Client: The target is a type II toxin-antitoxin system mRNA interferase toxin of the RelE/StbE family, from Paracoccaceae.
Target sequence: MPSARPDWTDEARQDLAAIIAYIAADNPAAADAFLDRIIDRTDSLPHHPHAFRKGRLPGTREMVLHPHYILVYAPRADGILILRLLHSARNWP
Starting antibody, HC and LC variable domains, each numbered sequentially along its own chain: VH: QVQLVQSGAEVKKPGASVKVSCKASGYTSNKPPTNWVRQAPGQGLEWMGWILRGIGLTNYAQKVQGRVTMTADTSTSTAYMDLRSLRSDDTAVYYCARILRPGKREGIDENSVWGQGTTVTVSS VL: DIVMTQTPLSLSVTPGQPASISCKSSQSLLSSNGVSGLYWYLQKPGQPPQLLIYEVSNRFSGVPDRFSGSGSGTDFTLKISRVEAEDVGIYYCMQVDLVSSTFGQGTKVEIK

This is the structural model for those sequences.
Amino acid sequence: MPSARPDWTDEARQDLAAIIAYIAADNPAAADAFLDRIIDRTDSLPHHPHAFRKGRLPGTREMVLHPHYILVYAPRADGILILRLLHSARNWP
Amino acid sequence: QVQLVQSGAEVKKPGASVKVSCKASGYTSNKPPTNWVRQAPGQGLEWMGWILRGIGLTNYAQKVQGRVTMTADTSTSTAYMDLRSLRSDDTAVYYCARILRPGKREGIDENSVWGQGTTVTVSS
Amino acid sequence: DIVMTQTPLSLSVTPGQPASISCKSSQSLLSSNGVSGLYWYLQKPGQPPQLLIYEVSNRFSGVPDRFSGSGSGTDFTLKISRVEAEDVGIYYCMQVDLVSSTFGQGTKVEIK
Repeated sequence: MPSARPDWTDEARQDLAAIIAYIAADNPAAADAFLDRIIDRTDSLPHHPHAFRKGRLPGTREMVLHPHYILVYAPRADGILILRLLHSARNWP
Repeated sequence: QVQLVQSGAEVKKPGASVKVSCKASGYTSNKPPTNWVRQAPGQGLEWMGWILRGIGLTNYAQKVQGRVTMTADTSTSTAYMDLRSLRSDDTAVYYCARILRPGKREGIDENSVWGQGTTVTVSS
Repeated sequence: DIVMTQTPLSLSVTPGQPASISCKSSQSLLSSNGVSGLYWYLQKPGQPPQLLIYEVSNRFSGVPDRFSGSGSGTDFTLKISRVEAEDVGIYYCMQVDLVSSTFGQGTKVEIK
């Protein structure tokens, strides 16, 4: 059976939209490349759900996507839930 | 070859909704968004927005913001455009399209492909 | 939103003669990486639009070399060196952007 694709929270989608808009204002090609990389990296997560460091919240993990951006996700029995996409210097939660 | 096949023509009354489907056949990447473009009779092309089907990320043109919802079903490679509170000036042919992204070249992730169009007529 | 203005809106051409269509944007399309998302489409009667030129001057696969694009900043031009019968239709310029995209009004090209 193929691994389930990750689910995204509305907050995670909003985080991504804001980051893409920020990058695209200066460099549209970099924004497209970032988006492509996120698709590739998140599509691989179900195969390696515990490969990245434990997150700030219990039950979460954090994957570095870019020197300045971190993806926060929760591995679950039925797949991956992507919770947030954060700037690495951000105080979150 | 990638093809985009759209649902059939619709006739609607003002105030109703319409949902147009766009099924991709052949190999399709999740990376390029599916764009929606409409064309009123005798008028030019109008971009309505796009959806990135794998993530569900959407971006809508300001003119239709609040009345449009774009969705996708990745298991069937189908995108949908739902337009609500229809008015007579929503009468148009609605296209789904893959648009080559700036800075990208034609390839497995990038193509220029248009659906055949779906005529939506809004009349009382 | 960026406004795209095409001139002329209609063009009648003797077969074999050149044609030229202008497209002006309300603000510069030049990005920091030197790429301008300016595309040209042809819509033949009864058909969906088809891509001719992407990023100002690159011909799409299968497009004859009689089509060429040029320009920069806010001023762009599509040229057809020798108009043929199969070139009739409506030509659109399009500004393509991840955040918002816009078409010009279109230019109808007819054969005299």
The structures and the effects of every change discussed here are computed, inferred from a structure prediction model's own scoring of the interface, and none is measured.

Client: Take K31I in CDR-H1 of the HC together with L98F in CDR-L3 of the LC. If you tried both in the binder, what outcome for binding would you anticipate?

Consultant: A large predicted decline, so the baseline stays as it is. In the baseline, HC Lys31 lies against target Asp36 and Ile39 and forms a salt bridge with target Asp40, while LC Leu98 packs against target Ile20. For the variant, the model finds no placement it can trust. Ile has no charge to offer Asp40, which may be part of the problem, but the two substitutions cannot be separated.

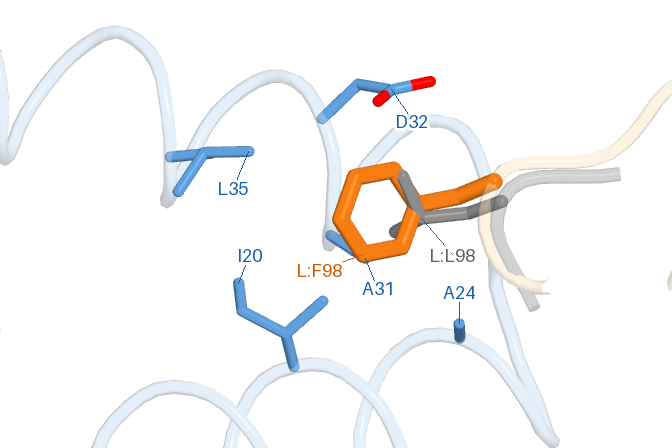
LC L98F, with the variant laid onto the earlier design's pose: old side chain gray, new one orange, and target residues Ile20, Ala24, Ala31, Asp32 and Leu35 blue. These views use one predicted model apiece and draw its polar contacts as dashes; the text counts only contacts that most of the models share.

Client: What is the expected binding outcome of N30S, in CDR-H1 of the HC?

Consultant: Probably unchanged binding, and the baseline is kept. Asn30 only grazes target Ile39. Ser30 is modelled with a hydrogen bond to target Arg5 instead. Both side chains are small and polar, which may be why the exchange costs nothing, but the new bond brings no predicted gain either.

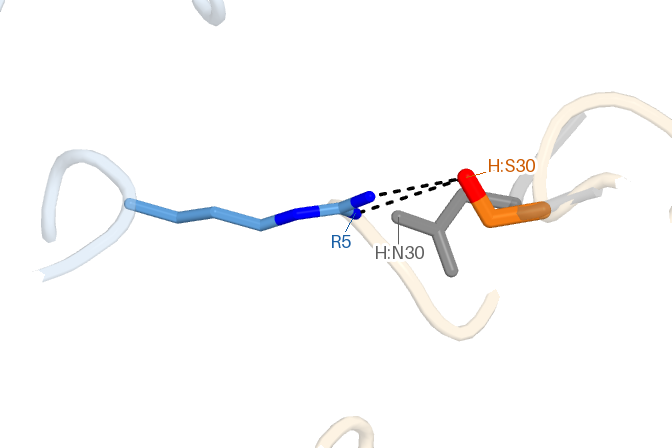
HC N30S beside target residue Arg5.

Client: State whether G54S in CDR-H2 of the HC, combined with S31W in CDR-L1 of the LC, is favourable or unfavourable for binding.

Consultant: Favourable, by prediction, and both substitutions enter the baseline. HC Gly54 has no steady contact with the target, whereas Ser54 rests on target Arg5. LC Ser31 touches target Pro28; Trp31 covers Pro28 and Ala29, and LC Asn33 now reaches Ala29 too. There are losses: HC Arg101 gives up its salt bridge with target Asp32, and LC Ser32 its hydrogen bond to the backbone of target Asp26. The broad aromatic surface of Trp plausibly outweighs them, though the share due to G54S is unknown.

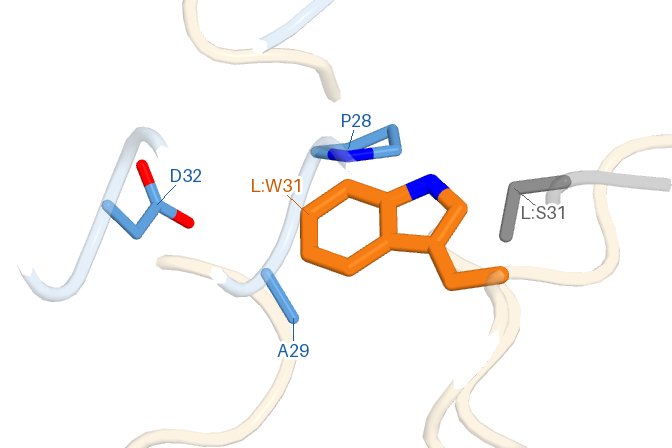
LC S31W with target residues Pro28, Ala29 and Asp32.

Client: Do I55L and L57F, both in CDR-H2 of the HC, weaken or strengthen the grip of this binder on the target?

Consultant: They weaken it, and the predicted drop is large; the baseline does not change. Ile55 packs against target Trp8 and Leu16, and its backbone hydrogen-bonds to target Arg13. Leu55 turns to target Ile38 and Ile39, without that hydrogen bond. Leu57 sits on target Leu16 and Ala17, while Phe57 spreads over Trp8, Arg13 and Leu16. Both positions stay hydrophobic, so greasiness alone does not seem to be enough; side-chain size and shape may matter here. The pair was changed together, so neither can be singled out.

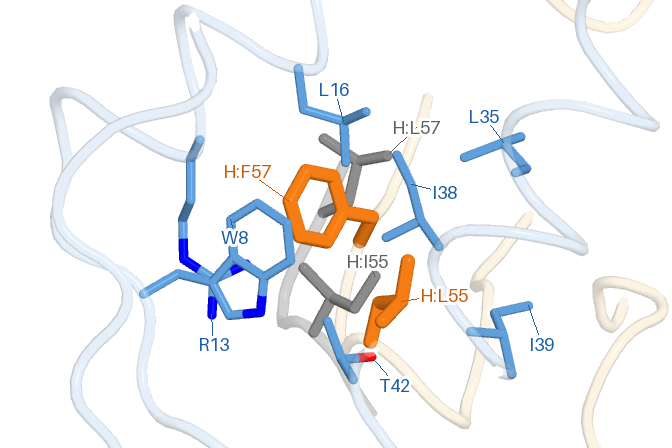
HC I55L and L57F among target residues Trp8, Arg13, Leu16, Leu35, Ile38, Ile39 and Thr42.

Client: If you tried L52F and L57P in CDR-H2 with P102S in CDR-H3, all in the HC, what outcome for binding would you anticipate?

Consultant: A decline, again a large one in the predictions, and the baseline stands. Leu52 packs against target Leu35 and Ile39, Leu57 against Leu16 and Ala17, and Pro102 just brushes Asp32. The variant has no trustworthy modelled pose, so no new contacts can be read. Two hydrophobic contact residues change size at once, which may disturb the fit, but the contacts cannot say which substitution does the harm.

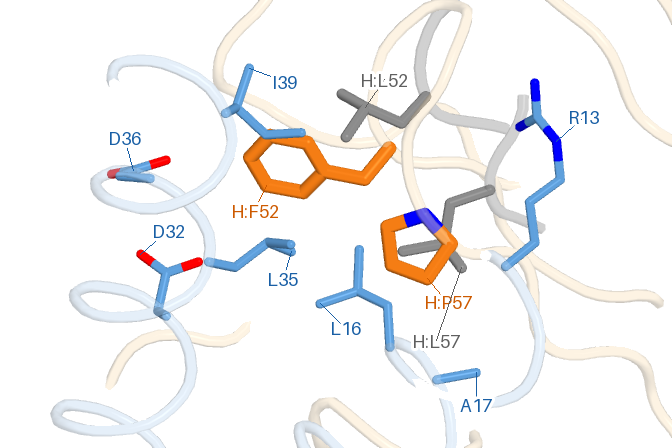
HC L52F and L57P near target residues Arg13, Leu16, Ala17, Asp32, Leu35, Asp36 and Ile39.

Client: What is the expected binding outcome of P32V, in CDR-H1 of the HC?

Consultant: Probably improved binding, so Val32 joins the baseline. Neither Pro32 nor Val32 makes a steady contact with the target. The one change seen is at a distance, where LC Trp31 now also packs against target Asp32. That does not really explain the gain, so the cause stays open.

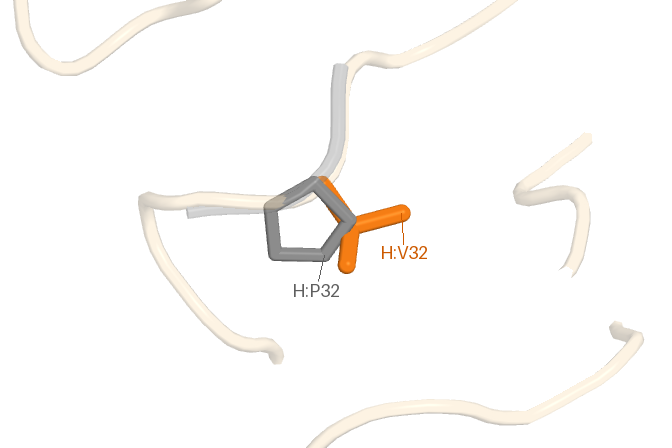
HC P32V, with no target residue close enough to be drawn.

Client: State whether G56E in CDR-H2 of the HC, with D97P and L98Q in CDR-L3 of the LC, is favourable or unfavourable for binding.

Consultant: Unfavourable, with a large predicted loss, and the baseline is unchanged. The clearest difference is at LC position 98: Leu98 packs against target Ile20, Ala31, Asp32 and Leu35, and Gln98 holds none of them. HC residue 56 still only grazes target Arg13, and LC residue 97 only grazes Pro28. Elsewhere, HC Lys104 loses its salt bridge with Asp32, and HC Ile55 its contact with Leu16. A polar Gln probably suits this largely hydrophobic patch less well than Leu, although three substitutions were made together.

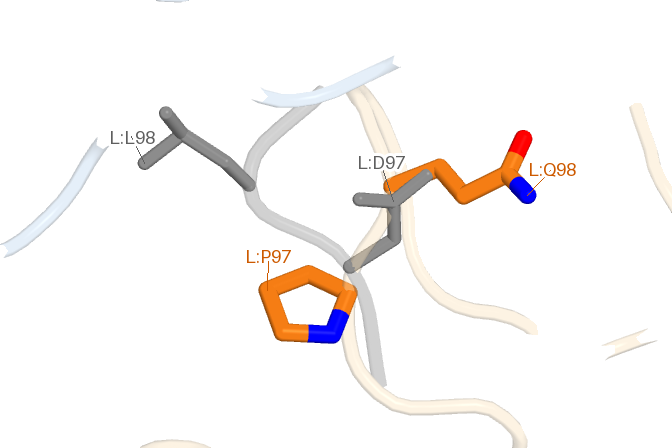
LC L98Q and D97P, with the old binder laid onto the new pose and no target residue close enough to be drawn.

Client: Do I55G in CDR-H2 and R101Q in CDR-H3, both in the HC, weaken or strengthen the grip on the target?

Consultant: They weaken it, by a wide predicted margin, and the baseline is retained. Ile55 packs against target Trp8 and Leu16 and has its backbone hydrogen bond to Arg13; Arg101 forms a salt bridge with target Asp36. The model cannot place the variant with confidence. Gly has no side chain to fill the space of Ile, and Gln has no charge to pair with Asp36, so either could contribute.

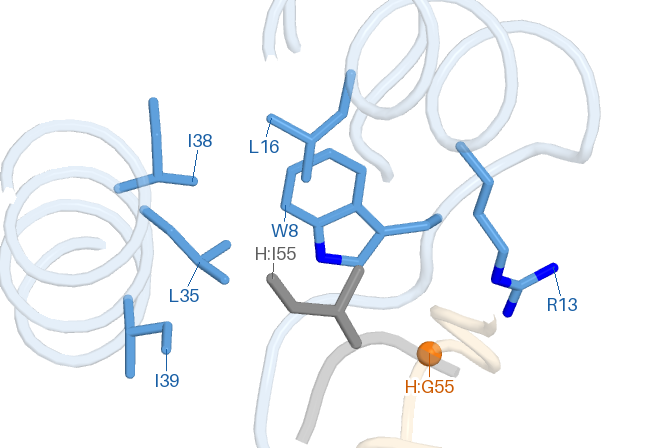
HC I55G, with the variant laid onto the earlier design's pose, and target residues Trp8, Arg13, Leu16, Leu35, Ile38 and Ile39.

Client: If you tried N33L in CDR-L1 of the LC, what outcome for binding would you anticipate?

Consultant: A decline, predicted to be large, so Asn33 stays in the baseline. Asn33 packs against target Ala29, and Leu33 has no steady contact. Two neighbours suffer as well: HC Lys104 loses its salt bridge with target Asp32, and LC Trp31 its contact with the same residue. This is a single substitution, so the loss belongs to it. Leu is similar in size to Asn but not polar, which suggests that polarity matters here.

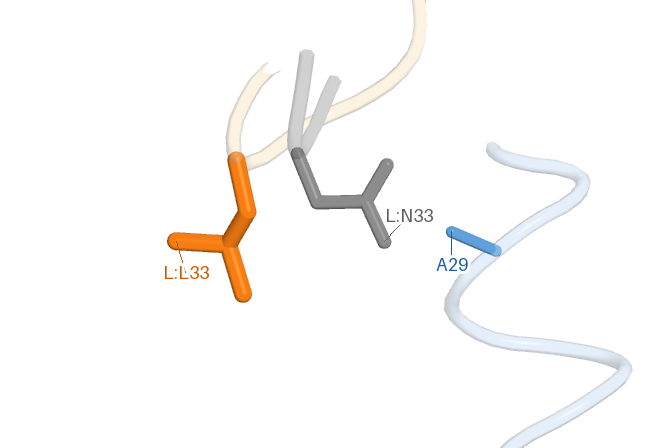
LC N33L beside target residue Ala29.

Client: What is the expected binding outcome of G37A in CDR-L1 with D97S in CDR-L3, both in the LC?

Consultant: Probably improved binding, and both are carried forward. Residue 37 has no steady target contact before or after. Asp97 only skims target Pro28, and Ser97 does not hold even that. The contacts therefore do not account for the gain. One possibility is that removing a negative charge helps opposite a target surface rich in Asp, but G37A could equally be responsible.

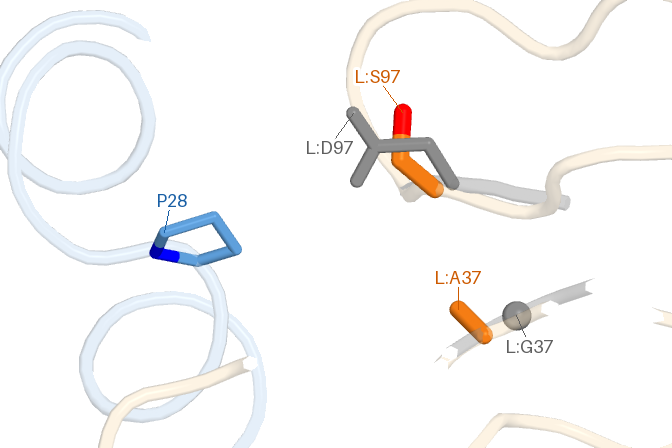
LC D97S and G37A, with target residue Pro28.

Client: State whether P33L in CDR-H1 and D109E in CDR-H3 of the HC, with V35I in CDR-L1 of the LC, is favourable or unfavourable for binding.

Consultant: Favourable, by prediction, and all three enter the baseline. None of these residues touches the target steadily, either before or after. Around them, HC Asn30 gains a hydrogen bond to target Asp43 and HC Lys31 packs against Asp36 again, while HC Leu52 lets go of Leu35. These shifts are mixed, and they do not show which substitution helps.

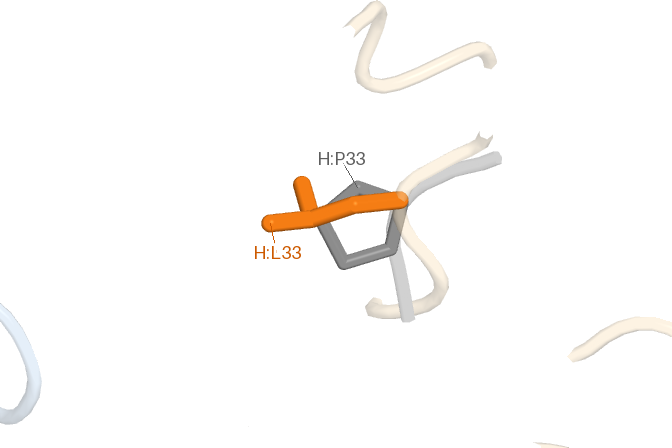
HC P33L, with no target residue close enough to be drawn.

Client: Do L52K and I55T in CDR-H2, with R101K in CDR-H3, all in the HC, weaken or strengthen the grip on the target?

Consultant: They weaken it, with a large predicted loss, and the baseline is kept. Leu52 packs against target Ile39, and Ile55 against Trp8 with its backbone hydrogen bond to Arg13. Arg101 forms salt bridges with Asp32 and Asp36 and a hydrogen bond to the backbone of Asp32. The variant gets no reliable pose. Lys101 keeps the positive charge, so lost charge is not the explanation there; placing polar side chains at 52 and 55, against hydrophobic residues, is a likelier one, though unproven.

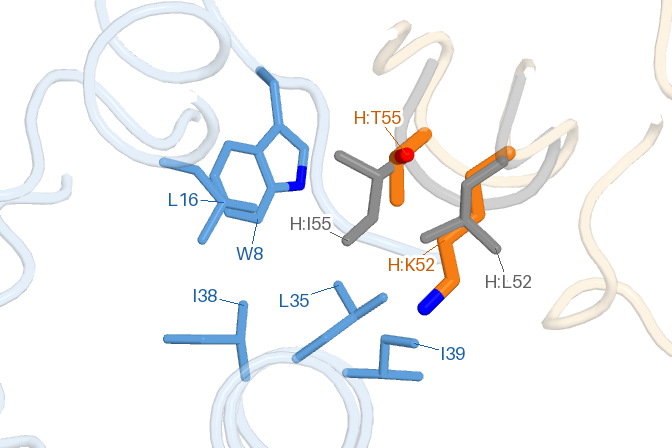
HC L52K and I55T, with the variant laid onto the earlier design's pose, and target residues Trp8, Leu16, Leu35, Ile38 and Ile39.

Client: If you tried W31L in CDR-L1 and L98Y in CDR-L3, both in the LC, what outcome for binding would you anticipate?

Consultant: A decline, and a large one as modelled; the baseline holds. Trp31 packs against target Pro28, Ala29 and Asp32, whereas Leu31 keeps only Pro28. Leu98 packs against Ile20, Asp32 and Leu35, whereas Tyr98 moves to Ala24 and Ala31 and hydrogen-bonds to Asp32. LC Asn33 also loses Ala29. The smaller Leu31 plausibly covers less of the target, but L98Y may be as much to blame.

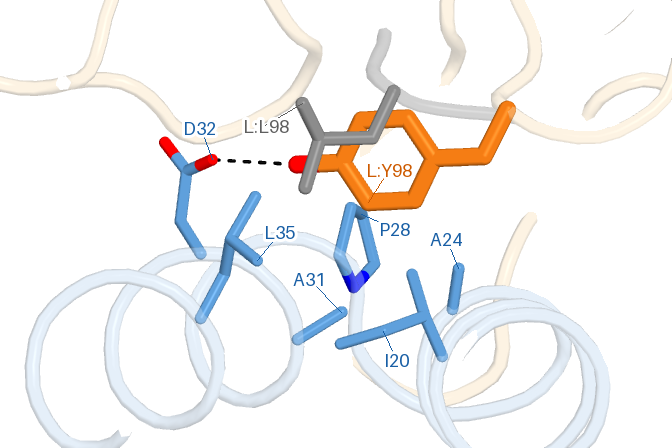
LC L98Y with target residues Ile20, Ala24, Pro28, Ala31, Asp32 and Leu35.

Client: What is the expected binding outcome of N30T in CDR-H1 of the HC with S100G in CDR-L3 of the LC?

Consultant: Probably unchanged binding, so the baseline remains. Asn30 packs against target Arg5 and hydrogen-bonds to Asp43; Thr30 makes only light contact with Arg5, Ile39 and Asp43. LC residue 100 has no steady contact in either form, while LC Val99 gains target Ala21. The Asn30 contacts look dispensable, unless the other changes offset their loss.

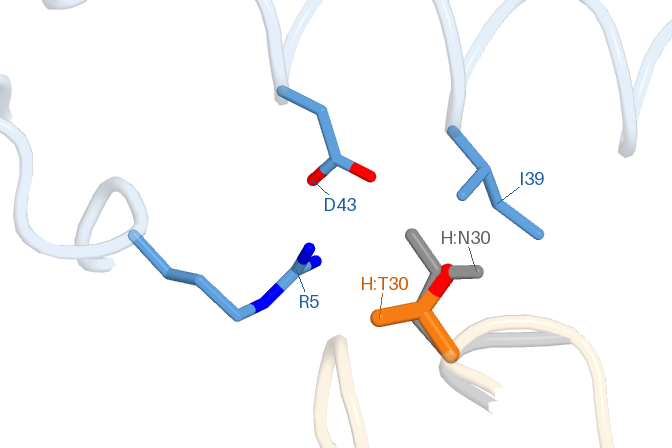
HC N30T with target residues Arg5, Ile39 and Asp43.

Client: State whether S32T, in CDR-L1 of the LC, is favourable or unfavourable for binding.

Consultant: Neither; it looks neutral in the predictions, and Ser32 stays. Ser32 hydrogen-bonds to target Asn27. Thr32 keeps that bond and also packs against Asn27. Thr is a slightly larger side chain that is still polar, which fits the lack of change.

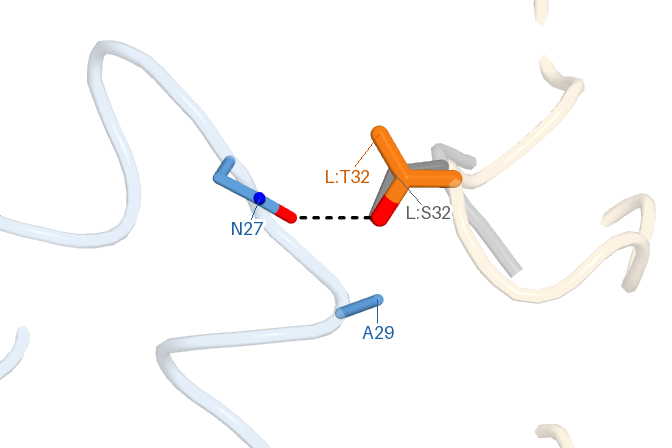
LC S32T with target residues Asn27 and Ala29.

Client: Which design is the overall best, then?

Consultant: The baseline as it now stands, with P32V, P33L, G54S and D109E in the HC and S31W, V35I, G37A and D97S in the LC. It is predicted to be far better than the starting antibody, with a confidently modelled interface.
Best design, HC and LC: VH: QVQLVQSGAEVKKPGASVKVSCKASGYTSNKVLTNWVRQAPGQGLEWMGWILRSIGLTNYAQKVQGRVTMTADTSTSTAYMDLRSLRSDDTAVYYCARILRPGKREGIEENSVWGQGTTVTVSS VL: DIVMTQTPLSLSVTPGQPASISCKSSQSLLWSNGISALYWYLQKPGQPPQLLIYEVSNRFSGVPDRFSGSGSGTDFTLKISRVEAEDVGIYYCMQVSLVSSTFGQGTKVEIK

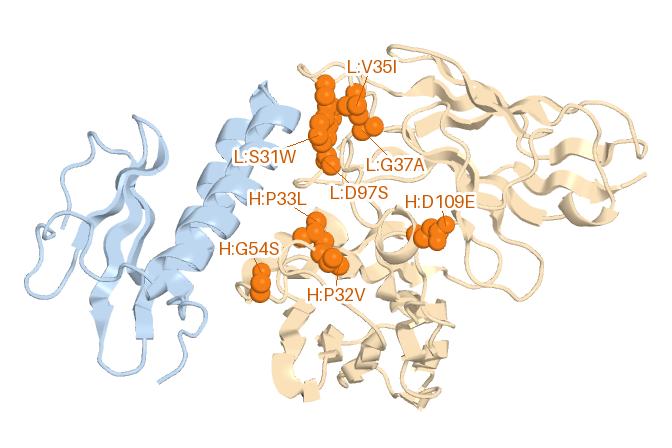
The whole final complex, with the target pale blue, the binder pale orange, and the side chains that differ from the start as orange spheres.

Client: What does this target want from a binder?

Consultant: The predictions favor positive charge facing the target's acidic residues. HC Lys31, Arg101 and Lys104 meet Asp32, Asp36 and Asp40. Losing the charge at 31 or 101 went with large declines, and so did Lys at 101, always alongside other substitutions; Lys104 was never varied.

They also favor well-fitted hydrophobic side chains: HC Leu52, Ile55 and Leu57 against Trp8, Leu16, Ala17 and Ile39, and LC Leu98 against Ile20 and Leu35. Every replacement tried at these four, whether polar, aromatic or merely reshaped, came with a large decline, though never alone.

At LC 31, a broad aromatic Trp over Pro28 and Ala29 looks best, with the caution that it arrived with one substitution and was removed with another. Its neighbour LC Asn33 gives the cleanest lesson: keep it, and avoid Leu. HC 30 and LC 32 appear to tolerate small polar side chains. Finally, residues that never touch the target are still worth varying, since several predicted gains came with changes there that the contacts cannot explain.